# A nanobody at the surface of a STAS/SEC14 domain-containing protein

The starting design is a 126-residue nanobody that lies against a STAS/SEC14 domain-containing protein from Hymenobacteraceae, making most of its contacts through CDR3. All structures and binding outcomes here come from computation, and none from measurement.

Target sequence: MRKTYYASAGLTLDYDQGQKTAYAVWNGFLNSQEFKEATLKCLQLMEEEGVVRWLADNRKMKAIRQADQHWFVENIMPRMLQSTLRRMATLVSEDMFNKMAVDQIMQRIEQPDHLVLRDFNDEAQALAWLMMPLTEQGQRNSKESNG

Starting nanobody: QVQLVESGGGLVQPGGSLRLSCAASGSIDSTDLMGWYRQAPGKQRELVAHILSERIIKYADSVKGRFTISRDNAKNTVYLQMNSLKPEDTAVYYCNEDARFLRPFINTADPGYNSWGQGTQVTVSS

Folding the sequences together gives this model.
């Protein structure tokens, strides 16, 4: 079910078509060319397959340069936020997770598409949350359950 | 840490307009989520609008179509244009800078910070 879509030294990107779930495992430092190529592949997968759920495993990822962060905001985020994506779970290192404890749960990006984001330090917890049923797909649409 | 100072509040009649400004003491990075929140007496602080870029903006449903958020990073300033004001808009309005916004998407060097201004009072009444 889970199949590799793209692989480089800095990213292994897998997709499970049955669950419309992508798994992005990031590793090490990516220079600007590597980062742009990898994130464009992520976006290509999102758009081609109508990805709904995304696991970003950032536990071994090094920080992205400031200029590449700016590029990401301008060139990737708008298309990602307009995609079919509904949930993104991010696995962060234990060290980073402990630093984040002061800053509670990250603010959700509100979109027409209701994308929800959460950080985790435990893969099983991230997967459990990521795979929870999506409310719009229940037997009844949001009109009947949104009372 | 950046200090945020709001201005432009005041007393206005229903249907009137106000423009709020939020001046930062230092550079506002284009990767920082800037926002306006408000708090009425006895209520929790709630989001009014936030902006990352001109293509990534969110409004609370109660203000959509009436309020416009914008930012001028060269001037380190964020604005909230408030039109068609209603008594329900009466609150203290706070500017917020969230330097942690990108962290769910890409790894940054540190966890970032969340900064608040002191607030500016907006009162909408006859």

Residues are numbered sequentially along each chain, without an antibody numbering scheme. The binder's CDR1 and CDR2 follow the target's helical stretch from Gln66 to Leu81. CDR3 reaches between that stretch and the helix bearing target Met96 and Met100, down to the strand residues Met88, Thr90 and Leu117. Each round edits the nanobody and is compared with the running best, initially the starting design.

## CDR1, CDR2 and the helical face

Round 1 makes p.Thr31His/p.Arg100Trp. In CDR1, Thr31 rests on target Gln69 and His70, while Arg100 in CDR3 touches target Met106. The pair is predicted to be deleterious. The variant cannot be placed reliably on the target. Either ring may fit poorly, but their effects cannot be separated.

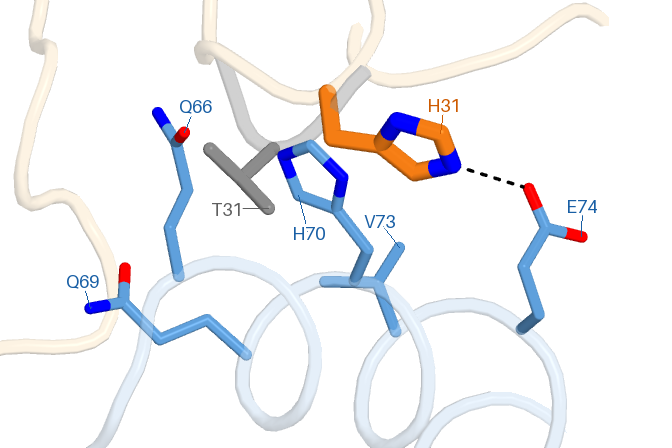
The p.Thr31His edit near target Gln69 and His70, with the old side chain gray, the new one orange and target residues blue. Only one of the repeated predictions is pictured each time, with dashes for its possible hydrogen bonds; the description keeps to bonds found in a majority of the models.

Round 2 tests p.Ser53Leu in CDR2, where the serine just grazes target Glu74. The prediction is strongly deleterious, and the binding position becomes uncertain. A bulky, nonpolar group may be a poor neighbor for that carboxylate.

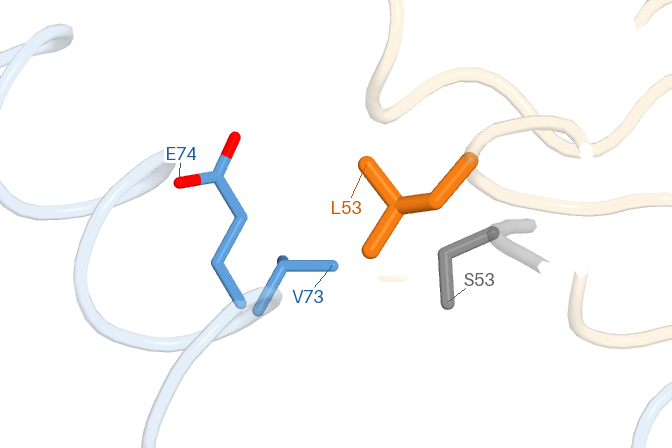
The p.Ser53Leu edit beside target Val73 and Glu74.

## The middle of CDR3 and the hydrophobic groove

Round 3 makes p.Phe105Pro. This CDR3 phenylalanine sits among target Phe72, Met77, Met80, Met88 and Leu117. Replacing it is predicted to be highly deleterious, and no dependable complex emerges. Proline probably leaves the pocket underfilled and may also distort the loop.

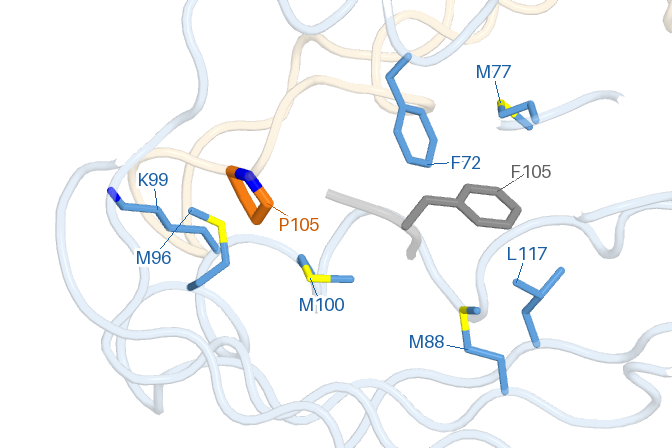
The p.Phe105Pro variant laid onto the earlier design's pose, near target Phe72, Met77, Met88 and Leu117.

Round 4 replaces the same pocket-filling ring through p.Phe105Ser. This too is predicted to be strongly deleterious, with no settled binding mode. Serine lacks proline's backbone restriction, so lost hydrophobic bulk is the likely common cause.

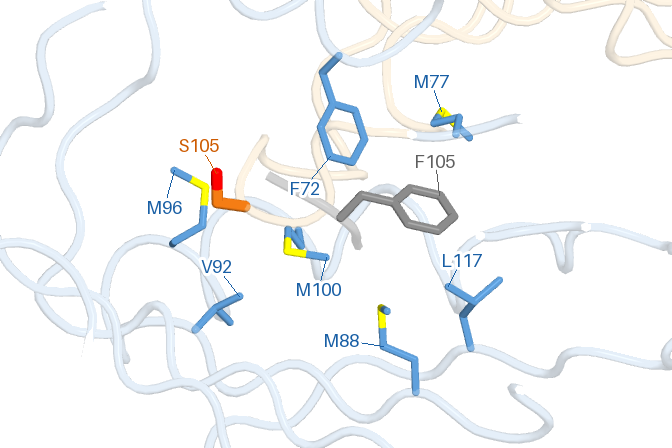
The p.Phe105Ser variant laid onto the earlier design's pose, near target Phe72, Met77, Met88 and Leu117.

Round 5 turns to CDR1 with p.Leu33Ile, at a leucine that has no consistent target contact. The edit is predicted to be deleterious. Ile33 reaches target Ile109, but CDR3 shifts. Binder Phe105 trades target Met77 for Met46 and Trp54, and binder Pro104 loses its backbone hydrogen bond to target Thr90. Binder Arg103 leaves target Met96 and gains a backbone hydrogen bond to Asn58. Leu33 may help support CDR3 in a way its β-branched isomer cannot.

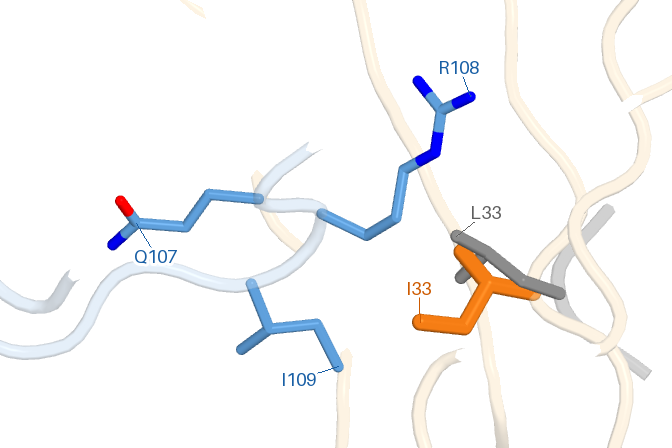
The p.Leu33Ile edit near target Gln107, Arg108 and Ile109.

## The flanks of the groove

Round 6 introduces p.Ala109Glu in CDR3, where alanine lightly brushes Ala63 in a target loop. A strongly deleterious effect is predicted, and the complex is poorly defined. The site may have too little room for a longer side chain.

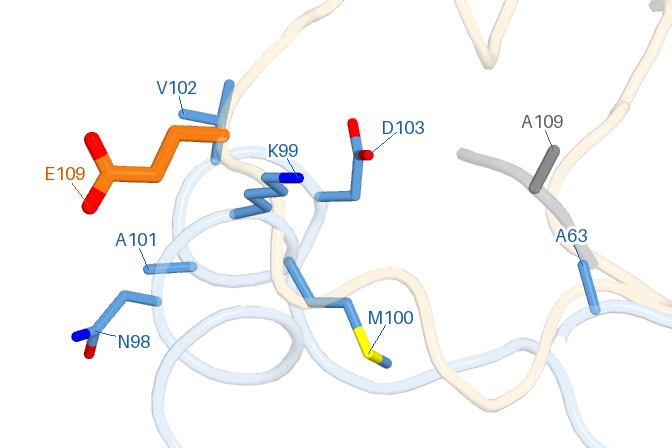
The p.Ala109Glu variant laid onto the earlier design's pose, with target Ala63 and Asn98 through Asp103.

Round 7 combines p.Arg55Lys/p.Pro111Ile. Arg55 in CDR2 lies against target Pro78, and Pro111 in CDR3 against target Met96 and Lys99. Together the edits are predicted to be beneficial, and both enter the running best. Lys55 keeps the Pro78 contact. Ile111 retains proline's partners and adds target Met100 and Asp103, although binder Arg103 loses target Met96. Fuller coverage of this methionine-bearing helix is a plausible reason, but neither edit is tested alone.

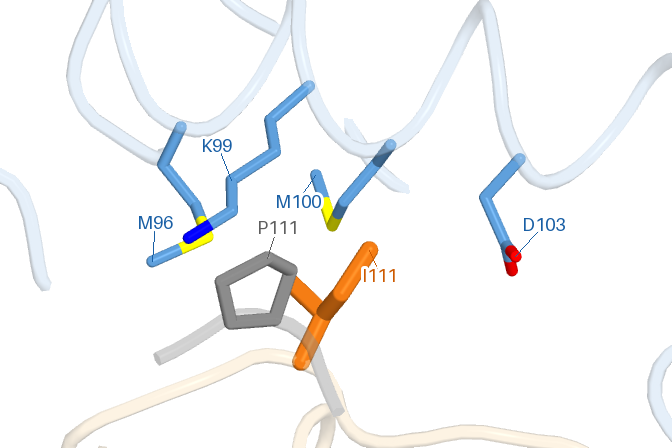
The p.Pro111Ile edit against target Met96, Lys99, Met100 and Asp103.

Round 8 revisits the alanine skimming target Ala63, with p.Ala109Tyr. The change is predicted to be markedly deleterious. Tyr109 does lie against Ala63, while binder Lys58 gains target Gln111 and binder Thr108 gains target Gln69. These added contacts do not explain the result. Since glutamate also fares badly, the position probably needs a small residue.

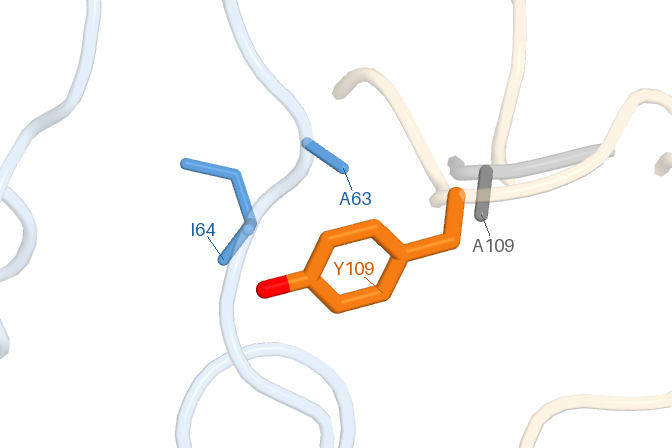
The p.Ala109Tyr edit beside target Ala63 and Ile64.

Round 9 applies p.Thr108Asp to the adjacent CDR3 residue, which makes only glancing contact with target Ala63 and Gln69. The predicted effect is strongly deleterious, leaving the nanobody's placement unresolved. Neither neighbor offers a positive charge, so a carboxylate may lose water here without compensation.

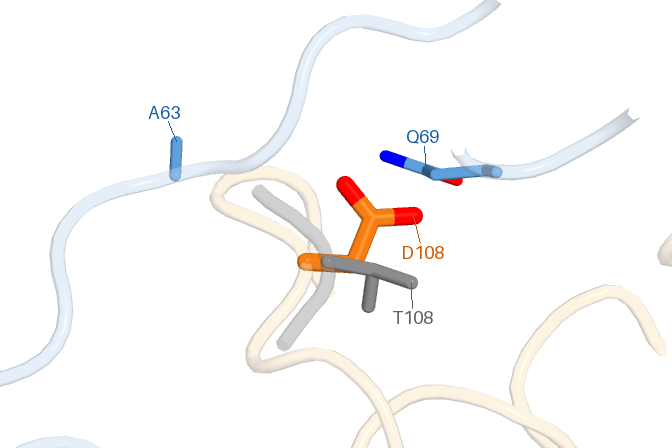
The p.Thr108Asp edit near target Ala63 and Gln69.

## CDR3 and the target's strands

Round 10 makes p.Arg103Asn. In the running best, this CDR3 arginine lies along target Met100 and forms a salt bridge with target Asp119. The edit is predicted to be highly deleterious, and no reliable binding geometry is found. Asparagine probably lacks the reach to cover the methionine, and it has no charge to pair with the aspartate.

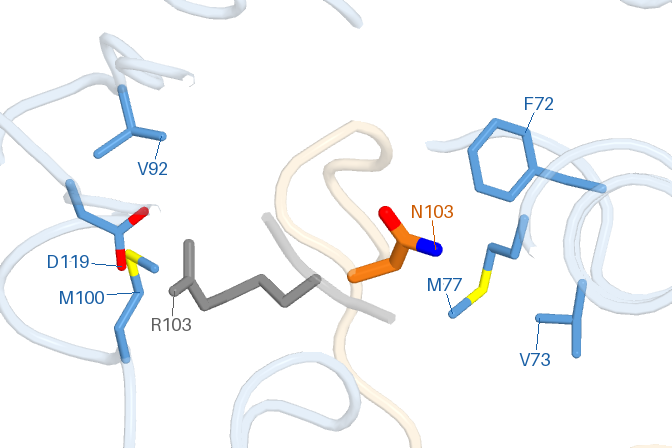
The p.Arg103Asn edit near target Met100 and Asp119.

Round 11 tests p.Pro104Leu. The proline touches target Leu117, and its backbone hydrogen-bonds to target Thr90. This edit is predicted to be beneficial and joins the running best. Leu104 keeps the hydrogen bond and reaches target Ile109, as binder Phe101 now does too. Binder Phe105 gains a backbone hydrogen bond to target Asn58, and binder Ile106 meets target Met61.

Some contacts go: binder Leu102 leaves target Met77, and the salt bridges from binder Lys58 and Arg103 to target Glu110 and Asp119, respectively, disappear. A longer nonpolar side chain on a freer backbone may seat the loop well enough to outweigh these losses.

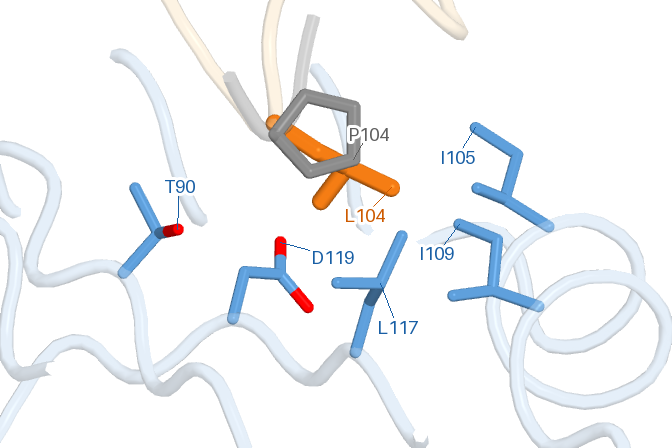
The p.Pro104Leu edit among target Thr90, Ile109, Leu117 and Asp119.

Round 12 makes p.Leu102Trp, at a CDR3 leucine nestled against target Gln69, Phe72 and Val73. The prediction is severely deleterious, and the variant has no trustworthy placement. The indole is probably too large for this spot on the helix.

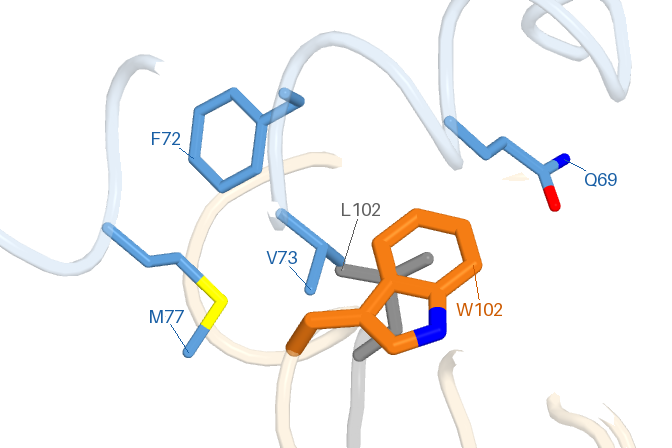
The p.Leu102Trp edit against target Gln69, Phe72 and Val73.

Round 13 tries p.Phe105Leu. The ring now touches target Leu81 as well as Phe72, Met77, Met80, Met88 and Leu117. The edit is predicted to be strongly deleterious. Leucine keeps most of those partners but loses Leu81 and the backbone hydrogen bond to target Asn58. Binder Ile106 leaves target Met61, and binder Asn107 exchanges its own hydrogen bond to target Asn58 for contact with Lys62 and Ala63. Together with proline and serine, this suggests that the pocket needs phenylalanine's size and shape as well as its hydrophobicity.

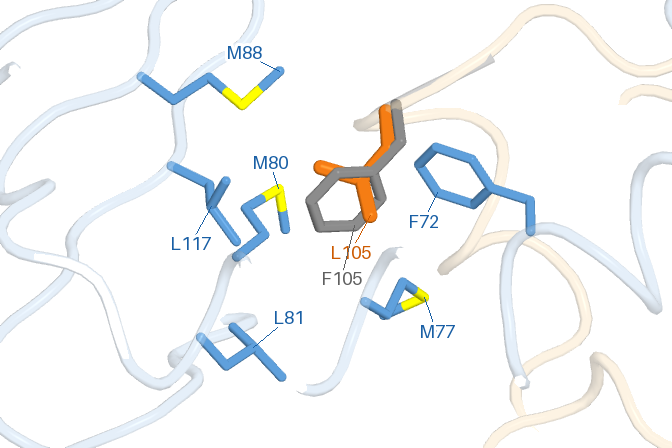
The p.Phe105Leu edit among target Phe72, Met77, Met80, Leu81, Met88 and Leu117.

## The base of CDR3 and the interface rim

Round 14 introduces p.Asn114Asp late in CDR3, where asparagine only skims target Gln104 and Arg108. The edit is predicted to be neutral and is not kept. Asp114 finds no lasting partner despite the nearby arginine, and binder Phe101 loses target Ile109. The position is probably too peripheral for its charge to matter much.

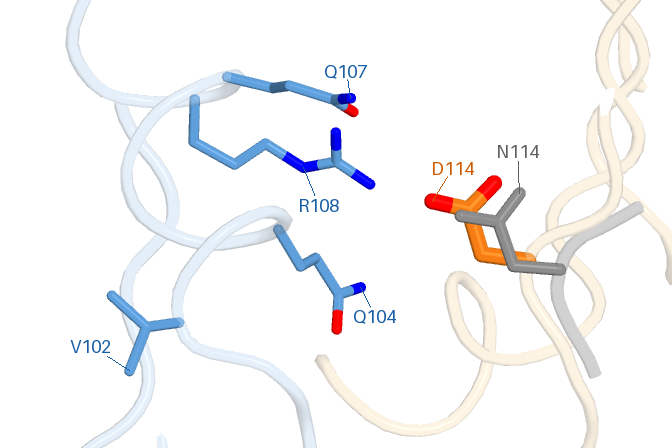
The p.Asn114Asp edit near target Gln104 and Arg108.

Round 15 makes p.Asp98Asn at the start of CDR3, where aspartate lies against target Arg108 and forms a salt bridge with it. The change is predicted to be beneficial and is carried forward. Asn98 gives up that pairing and merely brushes target Ile109. Binder Lys55 gains a backbone hydrogen bond to target Gln82, and binder Phe101 reaches target Leu117. A neutral amide may be easier to bury near a nonpolar surface, though the local contacts do not establish this.

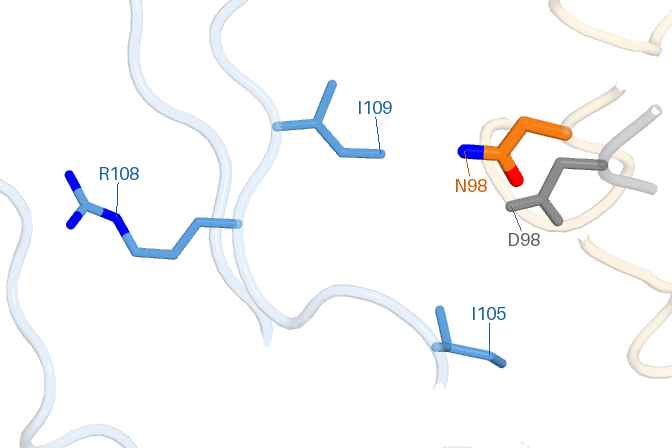
The p.Asp98Asn edit near target Ile105, Arg108 and Ile109.

Round 16 tests p.Ile111Leu, at the isoleucine covering target Met96, Lys99 and Met100. The prediction is neutral, so isoleucine stays. Leucine touches the same residues, while binder Lys55 loses its bond to target Gln82 and binder Leu104 leaves target Ile109. This patch appears to accept either branched shape.

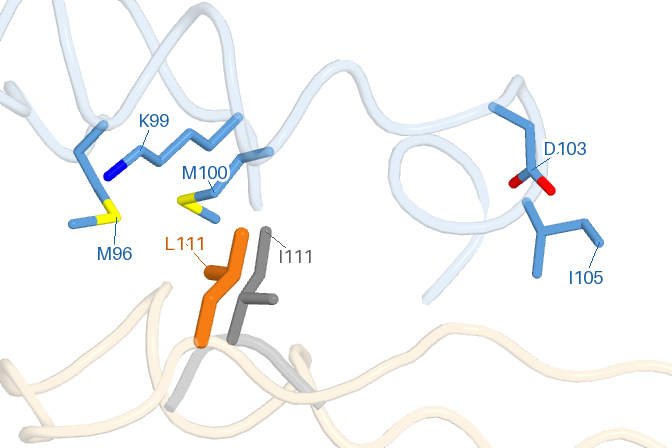
The p.Ile111Leu edit against target Met96, Lys99 and Met100.

Round 17 combines p.Thr31Leu/p.Arg100Ile. Thr31 now contacts target His70 and Val73, and Arg100 forms a salt bridge with target Asp103. The combination is predicted to be strongly deleterious. Leu31 adds target Gln69, while Ile100 touches Asp103 but cannot pair with its charge. Binder Lys55 and Lys58 lose hydrogen bonds to target Gln82 and Glu110, respectively, and binder Phe101 leaves target Leu117. Nonpolar groups may suit these partly polar sites poorly, but neither edit can be singled out.

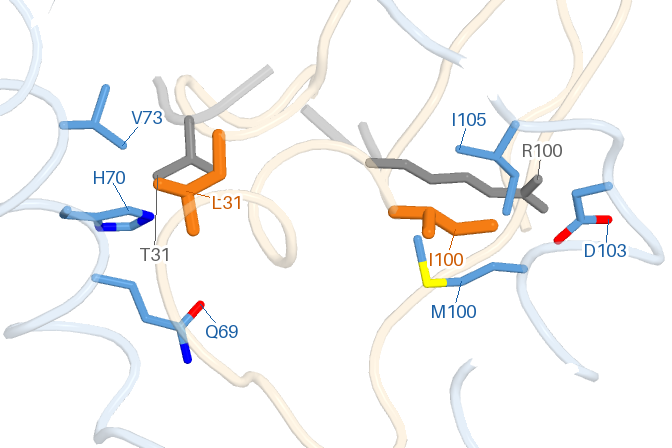
The p.Thr31Leu/p.Arg100Ile edits near target Gln69, His70, Val73 and Asp103.

Round 18 changes the arginine paired with target Asp103 on its own, through p.Arg100His. This is predicted to be neutral, and arginine is retained. His100 rests on target Met100 instead, while binder Asp29 and Lys55 lose hydrogen bonds to target His70 and Gln82, respectively. The salt bridge therefore seems dispensable, and its loss alone is unlikely to explain the previous round.

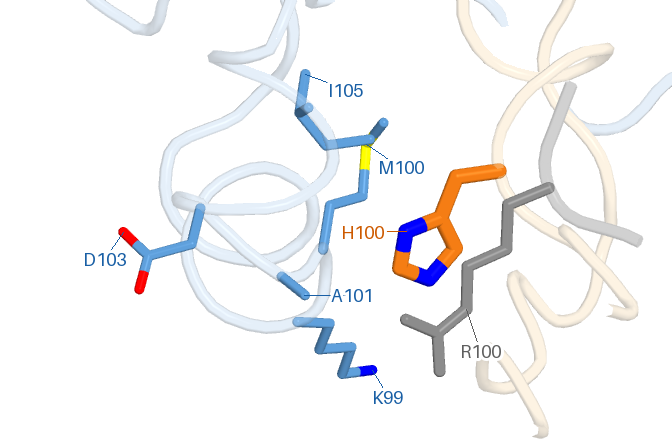
The p.Arg100His edit near target Met100 and Asp103.

## The interface as a whole

The overall best is the round 15 design, carrying p.Arg55Lys/p.Asp98Asn/p.Pro104Leu/p.Pro111Ile. Its modelled interface is confidently placed, and it is predicted to be a large improvement on the start.

Final nanobody: QVQLVESGGGLVQPGGSLRLSCAASGSIDSTDLMGWYRQAPGKQRELVAHILSEKIIKYADSVKGRFTISRDNAKNTVYLQMNSLKPEDTAVYYCNENARFLRLFINTADIGYNSWGQGTQVTVSS

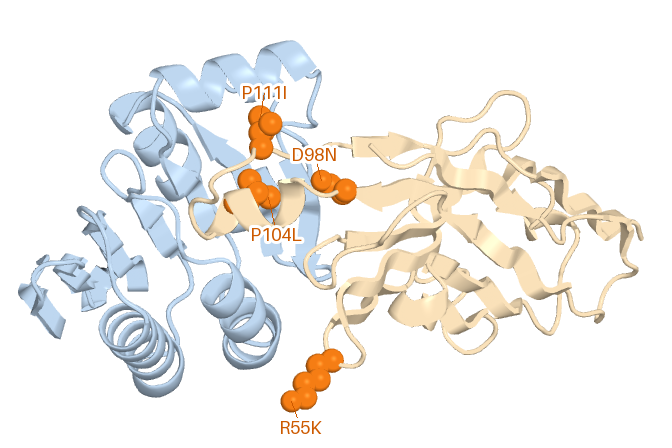
The final complex, with the target pale blue, the binder pale orange and side chains that differ from the start shown as orange spheres.

The predictions favor a hydrophobic CDR3 built around Phe105, which fills the pocket formed by target Phe72, Met77, Met80, Leu81, Met88 and Leu117. Leucine suits binder position 102 against the helix and 104 against the strands. Either isoleucine or leucine serves at 111, over target Met96 and Met100. Binder Phe101, Ile106 and the CDR2 residues Leu52 and Ile56 extend this nonpolar surface, though they are not varied. Hydrogen bonds involving the backbone tie the loop to target Asn58, Met61, Ile64 and Thr90.

Around this core, the predictions favor binder Arg103 over a short amide, neutral Asn98 over aspartate, and leucine over isoleucine at 33. Small residues suit binder positions 53 and 109, and threonine remains the best-supported choice at 31. The changes to avoid are shrinking Phe105, putting tryptophan at 102, placing an acid at 108, and enlarging Ser53 or Ala109. On this target, a well-fitted nonpolar core is predicted to matter more than salt bridges at the rim.